# Nanobody substitutions at a YcfA family protein interface

The target is a YcfA family protein.

Target sequence: MSEKMPVVSGKTLIRFLESIGYEVARQRGSHVRLVKSTMAGNHKITIPNHNPVAKGTLSDILSKVSLWCQIDKQHLAARLKEF

Starting nanobody (VHH), numbered sequentially along the chain: QVQLQESGGGLVQPGGSLRLSCAASGFTFSVFAMYWVRQAPEKGLEWVSTITARRGKTYYKDSVKGRFTVSRDNAKNTLYLQMNSLKPEDAAQYYCATDAGGGGRFMAYRGQGTQVTVSS

Computed backbone of the complex, before any changes:
């Protein structure tokens, strides 16, 4: 499942998620908490700010974002690759 | 309930400037990220810019970075896009969009749009 994932840094992933409505709520060491407001409540996710982000971790993050934001996961990966 | 109304489009020459506005109502504007997207004839929707809710951080498509500036006025429930140094490839119907809506769907709502035409 991770074979189609781009190779990206945590900083790039954070900026990408901010471009789709997430905001940094706090940082603790290499872990960054992002929050996105929705009508159903706040979506919270933690990003390991590593370079690069492990592909399994990235895949799991994009799966959650895909489910919560109703964006096709393959579309998310493609947009991230070109970000 | 959610309502978004874009304005400020028009015809400009290459290198010209326009300022688009998006009036929002029917939701708590200040707690949602806002987006600008555009659609040229026979093309899909293309993301242009994002401004986040709380910190007001801005993000841009590479081809408009440095020329376009997104901003918001939470007191007036209004989103803006200042477009400078316009190019023919910027010609499109421009929409503002928001995640306000059921289920948390990305860009769940958008307005009817405002047309930007760039011609010599």
């Amino acid at each position: 499942m991770s074979e189609k994932m781009p190779v990206v840094s945590g900083k790039t992933l954070i900026r990408f998620l901010e471009s789709i409505g997430y905001e940094v709520a706090r940082q603790r060491g290499s872990h960054v908490r992002l929050v996105k407001s929705t009508m159903a409540g706040n979506h919270k996710i933690t990003i390991p700010n590593h370079n690069p982000v492990a592909k399994g971790t990235l895949s799991d993050i994009l799966s959650k974002v895909s489910l919560w934001c109703q964006i096709d996961k393959q579309h998310l990966a493609a947009r991230l690759k070109e970000f | 309930q959610v309502q978004l109304q874009e304005s400020g489009g028009g015809l400009v020459q290459p290198g010209g400037s326009l300022r688009l506005s998006c009036a929002a109502s029917g939701f708590t504007f200040s707690v949602f990220a806002m987006y600008w997207v555009r659609q040229a004839p026979e093309k899909g929707l293309e993301w242009v810019s994002t401004i986040t809710a709380r910190r007001g951080k801005t993000y841009y498509k590479d081809s408009v970075k440095g020329r376009f500036t997104v901003s918001r006025d939470n007191a007036k429930n209004t989103l803006y896009l200042q477009m400078n140094s316009l190019k023919p490839e910027d010609a499109a119907q421009y929409y503002c969009a928001t995640d306000a809506g059921g289920g948390g769907r990305f860009m769940a709502y958008r307005g009817q749009g405002t047309q930007v035409t760039v011609s010599s």

All structures and binding changes described here are computed predictions for each variant, not measurements.

## Step 1: F106P

In the binder's CDR3, Phe106 rests against target Ile20 and Ile71 and shares a backbone hydrogen bond with target Cys69. According to the model, F106P likely has no effect on binding, and the starting design remains the running best.

Pro106 loses the hydrogen bond but touches all three target residues. Nonpolar contact may therefore matter more here than an aromatic ring.

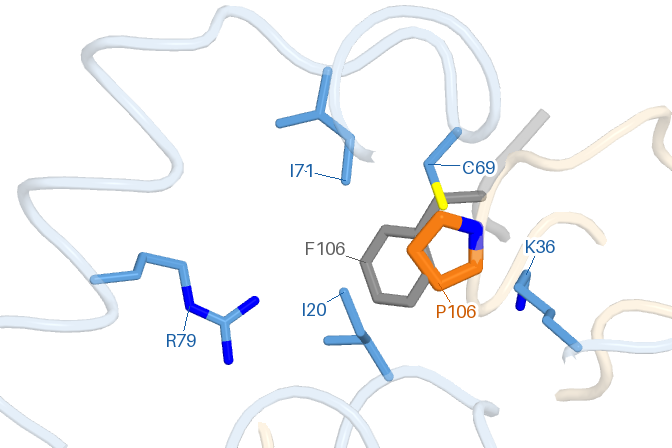
F106P near target Ile20, Cys69 and Ile71, with the old side chain gray, the new one orange and target residues blue. Here and below, any dashes link polar atoms that lie close in one sampled model; only those that persist from model to model count as bonds in the text.

## Step 2: Y35V/T50S/G56H

Binder Tyr35 (CDR1) and Thr50 (CDR2) lie against target Ile20 and Ser19, respectively, each hydrogen-bonding to its partner's backbone. Gly56 in CDR2 has no steady contact. Y35V/T50S/G56H is a predicted loss for binding and is dropped.

The variant cannot be placed reliably on the target. Losing the reach and hydroxyl of Tyr35 is a plausible cause, although the three effects are not separated.

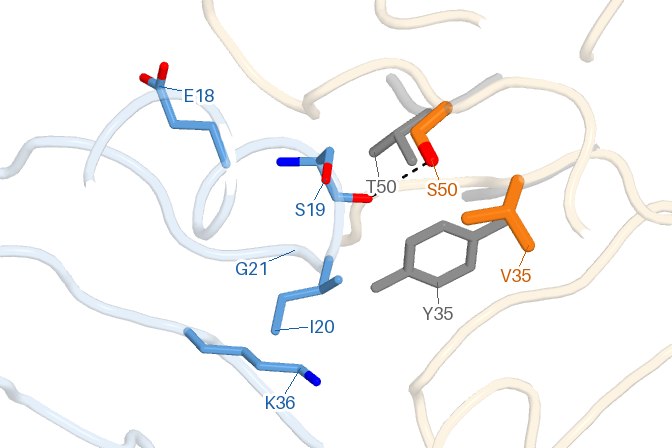
Y35V and T50S near target Ser19, Ile20 and Gly21.

## Step 3: Y35M/F106I

This pair replaces binder Tyr35 and Phe106, both of which contact target Ile20. If Y35M/F106I goes ahead, the running best is expected to be the better binder, so it stays.

No dependable binding geometry emerges. Since position 106 tolerates proline, suspicion falls on Met35, which lacks the tyrosine hydroxyl.

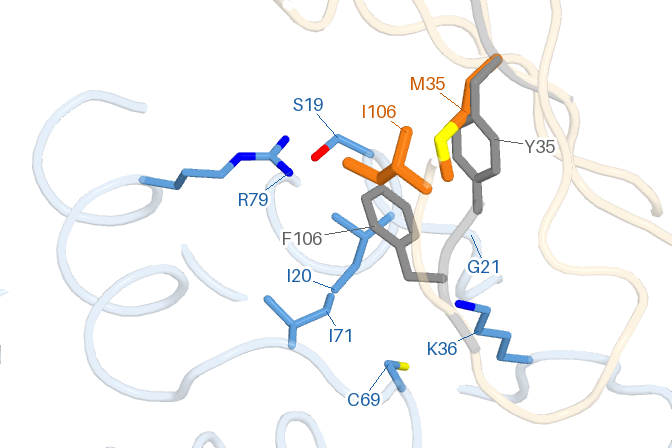
Y35M/F106I laid onto the earlier design's pose, near target Ile20, Gly21, Cys69 and Ile71.

## Step 4: T52L/R105D

Thr52 in CDR2 touches and hydrogen-bonds to target Glu23, while Arg105 in CDR3 lies against target Gln70. In predicted binding, T52L/R105D has the advantage over the running best and replaces it.

Leu52 gives up the hydrogen bond but spreads across target Glu18, Gly21 and Glu23. Asp105 makes a backbone bond with target Cys69, and binder Tyr35 gains a hydrogen bond to target Lys36. Either broader packing or the shifted CDR3 contact could account for the gain.

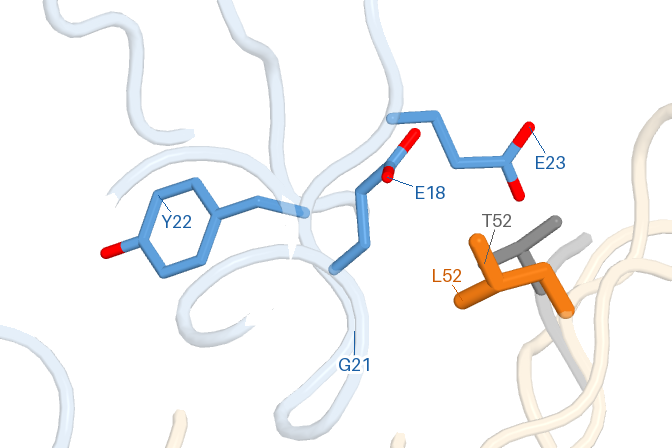
T52L beside target Glu18, Gly21 and Glu23.

## Step 5: L52T

This reversal removes the binder leucine that spans target Glu18, Gly21 and Glu23, leaving Asp105 in place. The model indicates that L52T likely diminishes binding, and Leu52 is retained.

Thr52 regains its bond to target Glu23, but binder Tyr35 loses its bonds to target Gly21 and Lys36. In this background, leucine appears to seat the neighboring CDR1 better.

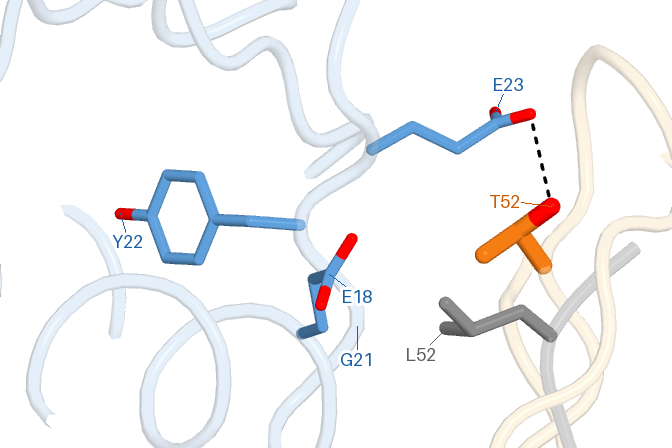
L52T beside target Glu18, Gly21 and Glu23.

## Step 6: Y35I

Binder Tyr35 touches target Ile20 and hydrogen-bonds to the target at Lys36 and the backbone of Ile20 and Gly21. Y35I is a large computed loss for binding and is not kept.

The model finds no reliable pose. This single substitution shows that Tyr35 itself matters, probably because a short aliphatic side chain can neither reach nor bond to those polar groups.

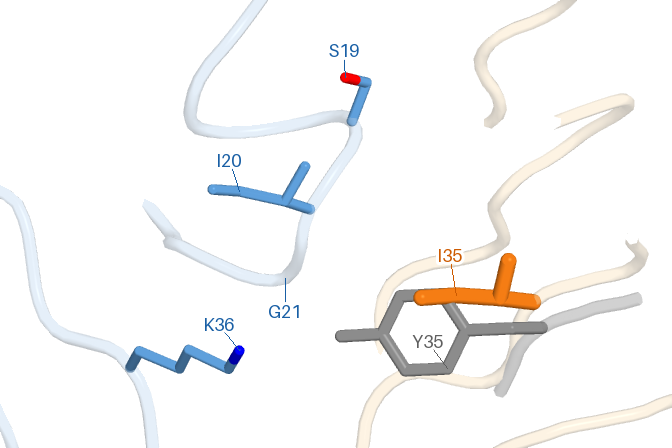
Y35I near target Ile20, Gly21 and Lys36.

## Step 7: R55Q/K57R/G102E

In CDR2, Arg55 currently has no steady contact and Lys57 forms a salt bridge with target Glu18. In CDR3, the Gly102 backbone bonds to target Thr38. With R55Q/K57R/G102E, the running best is predicted to be outperformed as a binder, and all three substitutions carry forward.

The Gln55 backbone bonds to target Glu23, Arg57 preserves the salt bridge, and Glu102 only grazes target Thr38, Met39 and Ala40. Binder Gly101 and Gly104 gain backbone bonds to target Met39 and Lys36, respectively. The benefit may thus come from main-chain fit more than from the new charge.

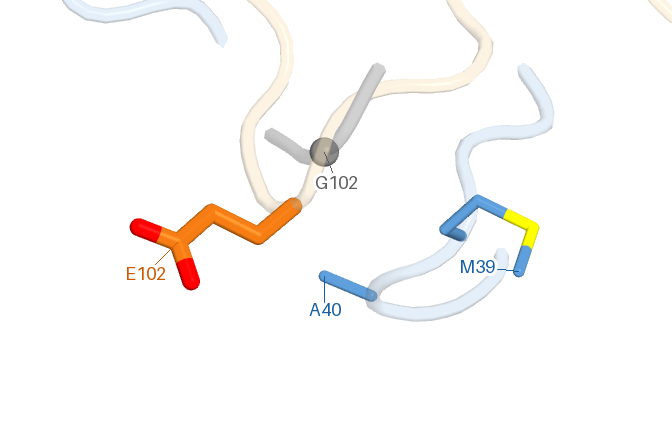
G102E beside target Met39 and Ala40.

## Step 8: A100V/G104D

Within CDR3, Ala100 brushes target Met39 and the Gly104 backbone bonds to target Lys36. Comparing A100V/G104D with the running best gives a large predicted binding advantage to the running best, which stays.

The variant's placement is uncertain. Both substitutions add bulk, and the loop may need a backbone shape at 104 that glycine adopts most easily.

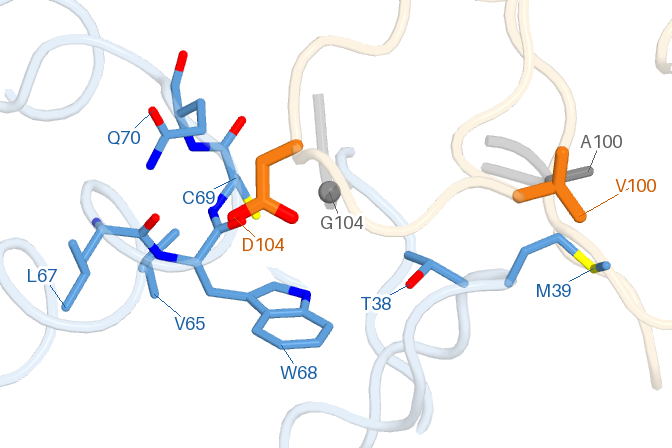
A100V/G104D laid onto the earlier design's pose, near target Thr38, Met39, Trp68 and Gln70.

## Step 9: Q55L/G104P

Binder Gln55 and Gly104 bond through their backbones to target Glu23 and Lys36, respectively. By the model's account, Q55L/G104P likely diminishes binding sharply, and it is discarded.

Leu55 hardly reaches target Glu23, and Pro104 lies against target Gln70. CDR3 also loses backbone bonds to target Met39 and Cys69. Proline's rigidity and missing amide hydrogen could explain this, though Leu55 may contribute.

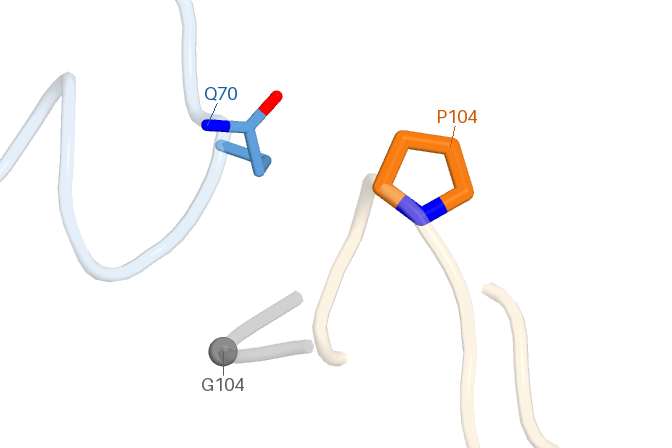
G104P beside target Gln70, with the old binder laid onto the new pose.

## Step 10: R57G/Y59L/D105E

Binder Arg57 pairs with target Glu18. Tyr59, also in CDR2, hydrogen-bonds to that glutamate and covers target Arg15, Glu18 and Ser19, while binder Asp105 shares a backbone bond with target Cys69. R57G/Y59L/D105E is a large modelled loss for binding and is dropped.

No trustworthy pose results. Removing both polar partners of target Glu18 seems a likelier cause than the conservative D105E, but none is tested alone.

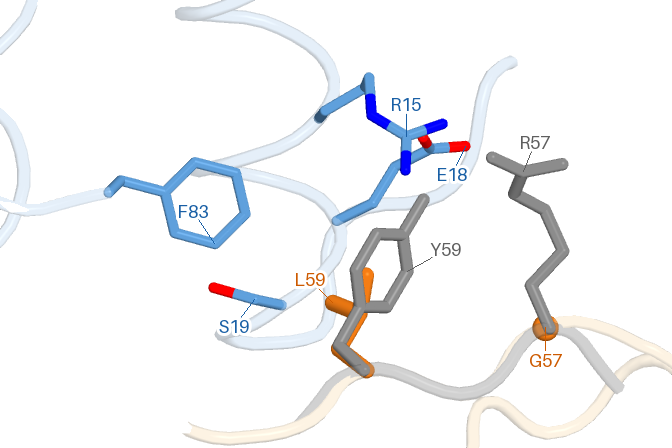
R57G and Y59L laid onto the earlier design's pose, near target Arg15, Glu18, Ser19 and Phe83.

## Step 11: F32Y/D105R

Phe32 in CDR1 sits against target Ser37, Thr38 and Met39, and binder Asp105 bonds to the target Cys69 backbone. If F32Y/D105R is made, the running best is expected to remain the better binder, so neither substitution is kept.

Tyr32 touches the same residues, with no bond for its hydroxyl, and Arg105 moves onto target Gln70. Binder Tyr35 and Gly104 lose hydrogen bonds to target Lys36, as does binder Gly101 to target Met39. These losses may outweigh the contacts gained elsewhere.

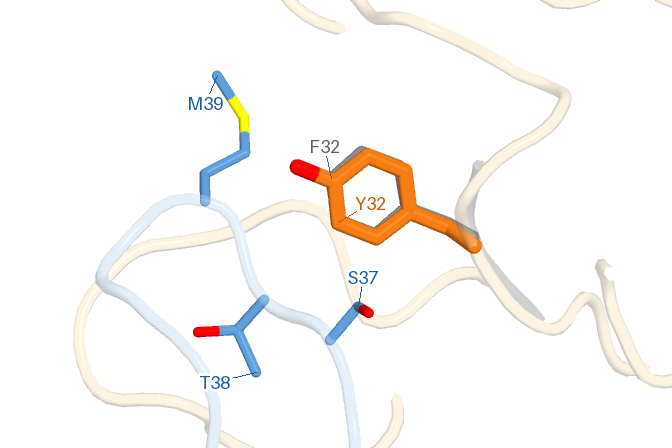
F32Y beside target Ser37, Thr38 and Met39.

## Step 12: L52T/D105R

This pair restores two starting residues, replacing binder Leu52, which covers target Glu18, Gly21 and Glu23, and binder Asp105, which bonds to target Cys69. Against the running best, the predicted binding advantage goes to L52T/D105R, which is carried forward.

Thr52 touches target Glu18 and bonds to target Glu23, and Arg105 rests on target Gln70. Binder Phe106 recovers the backbone bond with target Cys69, and binder Val31 gains one to target Ser37. Given the losses in steps 5 and 11, positions 52 and 105 seem to depend on each other and on the step 7 substitutions. The contacts do not fully explain the reversal.

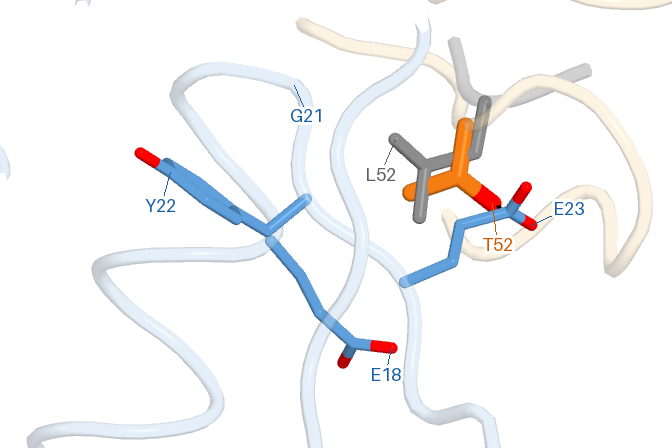
L52T near target Glu18, Gly21, Tyr22 and Glu23.

## Step 13: F32T/D99Y

Binder Phe32 covers target Ser37 through Met39, and Asp99 in CDR3 forms a salt bridge with target Lys36. The model suggests that F32T/D99Y likely diminishes binding greatly, and the running best is unchanged.

The variant has no well-defined pose. It lacks both the ring at 32 and the negative charge at 99, and either absence could be responsible.

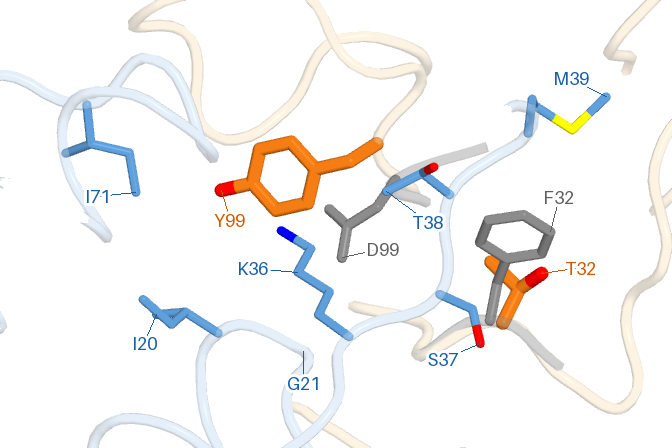
F32T/D99Y laid onto the earlier design's pose, near target Lys36, Ser37, Thr38 and Met39.

## Step 14: T52S/G103N

Binder Thr52 contacts target Glu18 and Glu23, while Gly103 in CDR3 skims target Thr38 and Trp68. T52S/G103N is a large predicted loss for binding and is set aside.

Ser52 keeps only faint contact with target Glu23, Asn103 adds no firm contact, and CDR1 loses contacts with target Gly21 and Ser37. Position 52 may need the nonpolar bulk that threonine and leucine share, or asparagine may strain CDR3.

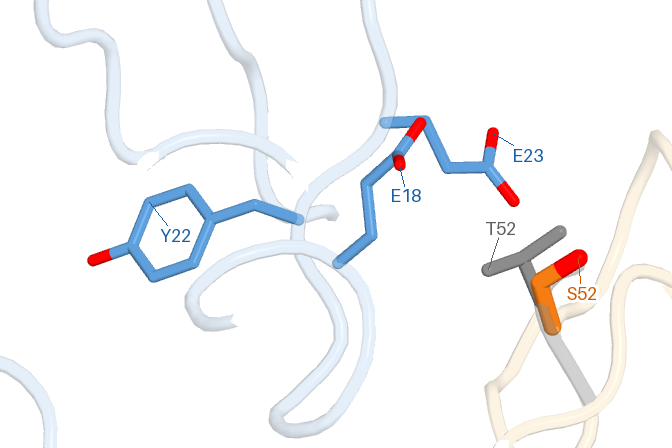
T52S beside target Glu18, Tyr22 and Glu23.

## Step 15: Q55R

Binder Gln55 lies against target Glu23, bonds to it through its own backbone, and hydrogen-bonds to the target Val24 backbone. If Q55R goes ahead, the running best is predicted to be the better binder, so Gln55 stays.

Arg55 trades these contacts for a salt bridge with target Glu18. That glutamate already pairs with binder Arg57, so another positive partner probably adds less than the lost hydrogen bonds supplied.

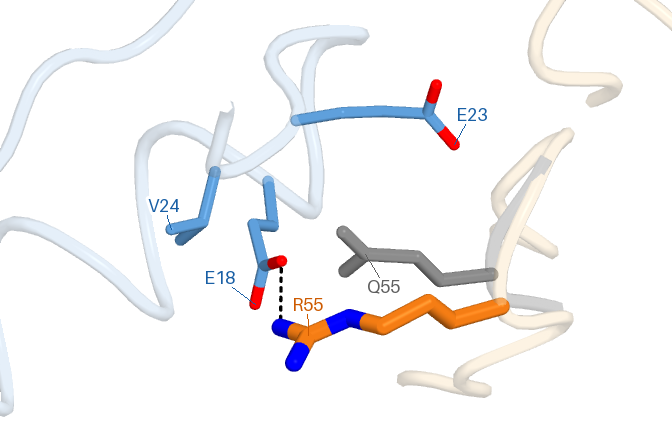
Q55R near target Glu18, Glu23 and Val24.

## Step 16: A53G/F106Y

Ala53 in CDR2 lightly touches target Glu23, and binder Phe106 contacts target Ile20, Cys69 and Ile71. Between A53G/F106Y and the running best, computed binding favors the running best, which is retained.

Gly53 remains peripheral, while Tyr106 keeps the old contacts and adds a hydrogen bond to target Arg79. However, binder Val31, Tyr35 and Thr52 lose contacts, and binder Lys65 approaches the like-charged target Arg15. A small shift of the whole binder may cost more than the new bond provides.

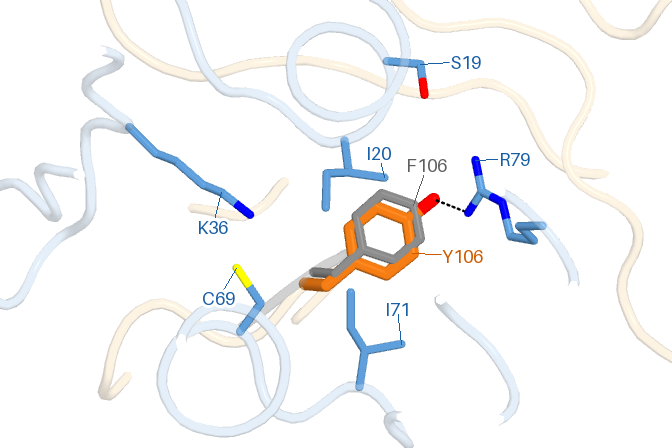
F106Y near target Ile20, Cys69, Ile71 and Arg79.

## Step 17: G101D

Gly101 in CDR3 now makes only glancing contact with target Met39. From what the model says, G101D likely enhances binding, and it joins the running best.

Asp101 forms a backbone bond with target Met39, and the backbone of binder Glu102 gains bonds to target Thr38 and Ala40. No new salt bridge appears, so aspartate probably helps by steadying the loop's shape.

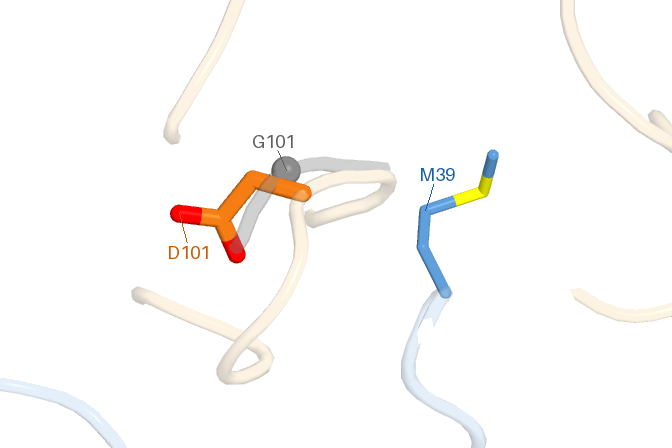
G101D beside target Met39.

## Step 18: V31Y

Val31 in CDR1 bonds through its backbone to target Ser37. V31Y is predicted to be binding-neutral and is not adopted.

Tyr31 makes the same bond, which suggests that the side chain matters little here.

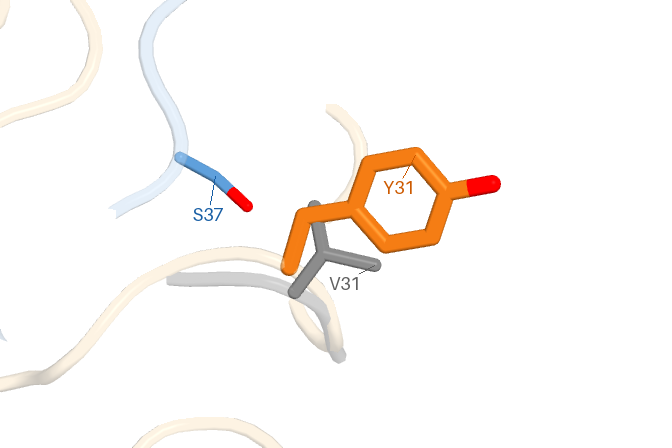
V31Y beside target Ser37.

## The R55Q/K57R/G101D/G102E design

The overall best is the step 17 variant. It differs from the start by R55Q/K57R/G101D/G102E and is predicted to bind far better, with a confidently modelled interface.

Final sequence: QVQLQESGGGLVQPGGSLRLSCAASGFTFSVFAMYWVRQAPEKGLEWVSTITARQGRTYYKDSVKGRFTVSRDNAKNTLYLQMNSLKPEDAAQYYCATDADEGGRFMAYRGQGTQVTVSS

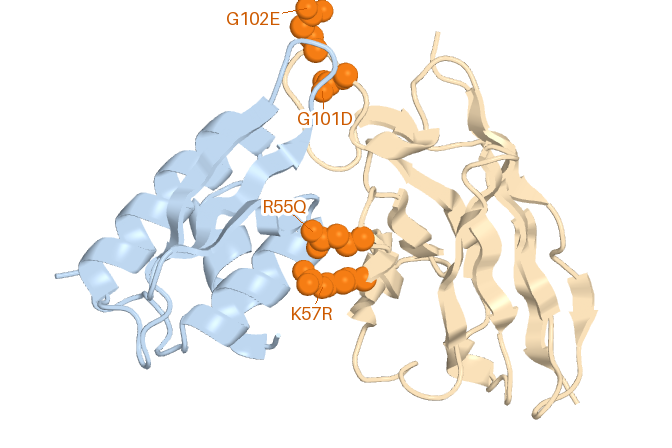
The whole final complex, with the target pale blue, the binder pale orange and the side chains that differ from the start as orange spheres.

## What the predictions favor

Around target Ser19, Ile20 and Gly21, where a helix ends, the predictions favor side chains that both pack and hydrogen-bond to the backbone. Binder Tyr35 has the clearest support, with Thr50 beside it. Target Glu18 is met by a positive residue at binder position 57 and by Tyr59. Along the target strand at Glu23 and Val24, a neutral amide at binder position 55 is preferred to arginine. Binder position 52 suits threonine or leucine, depending on the surrounding sequence.

The favored designs also keep binder Phe32 over target Ser37 to Met39 and binder Asp99 opposite target Lys36, although neither is tested alone. A nonpolar residue at binder position 106 covers target Ile20 and Ile71. Much of CDR3 engages through its backbone, and it fares best with aspartate at 101 and glycines at 103 and 104.

The predictions argue against aliphatic replacements for binder Tyr35. On the weaker evidence of combined substitutions, they also disfavor shrinking binder position 32, placing serine at 52, adding bulk or rigidity at 103 and 104, and removing the charged partners of target Glu18 and Lys36. An added salt bridge or hydrogen bond does not ensure better predicted binding when existing contacts are lost with it.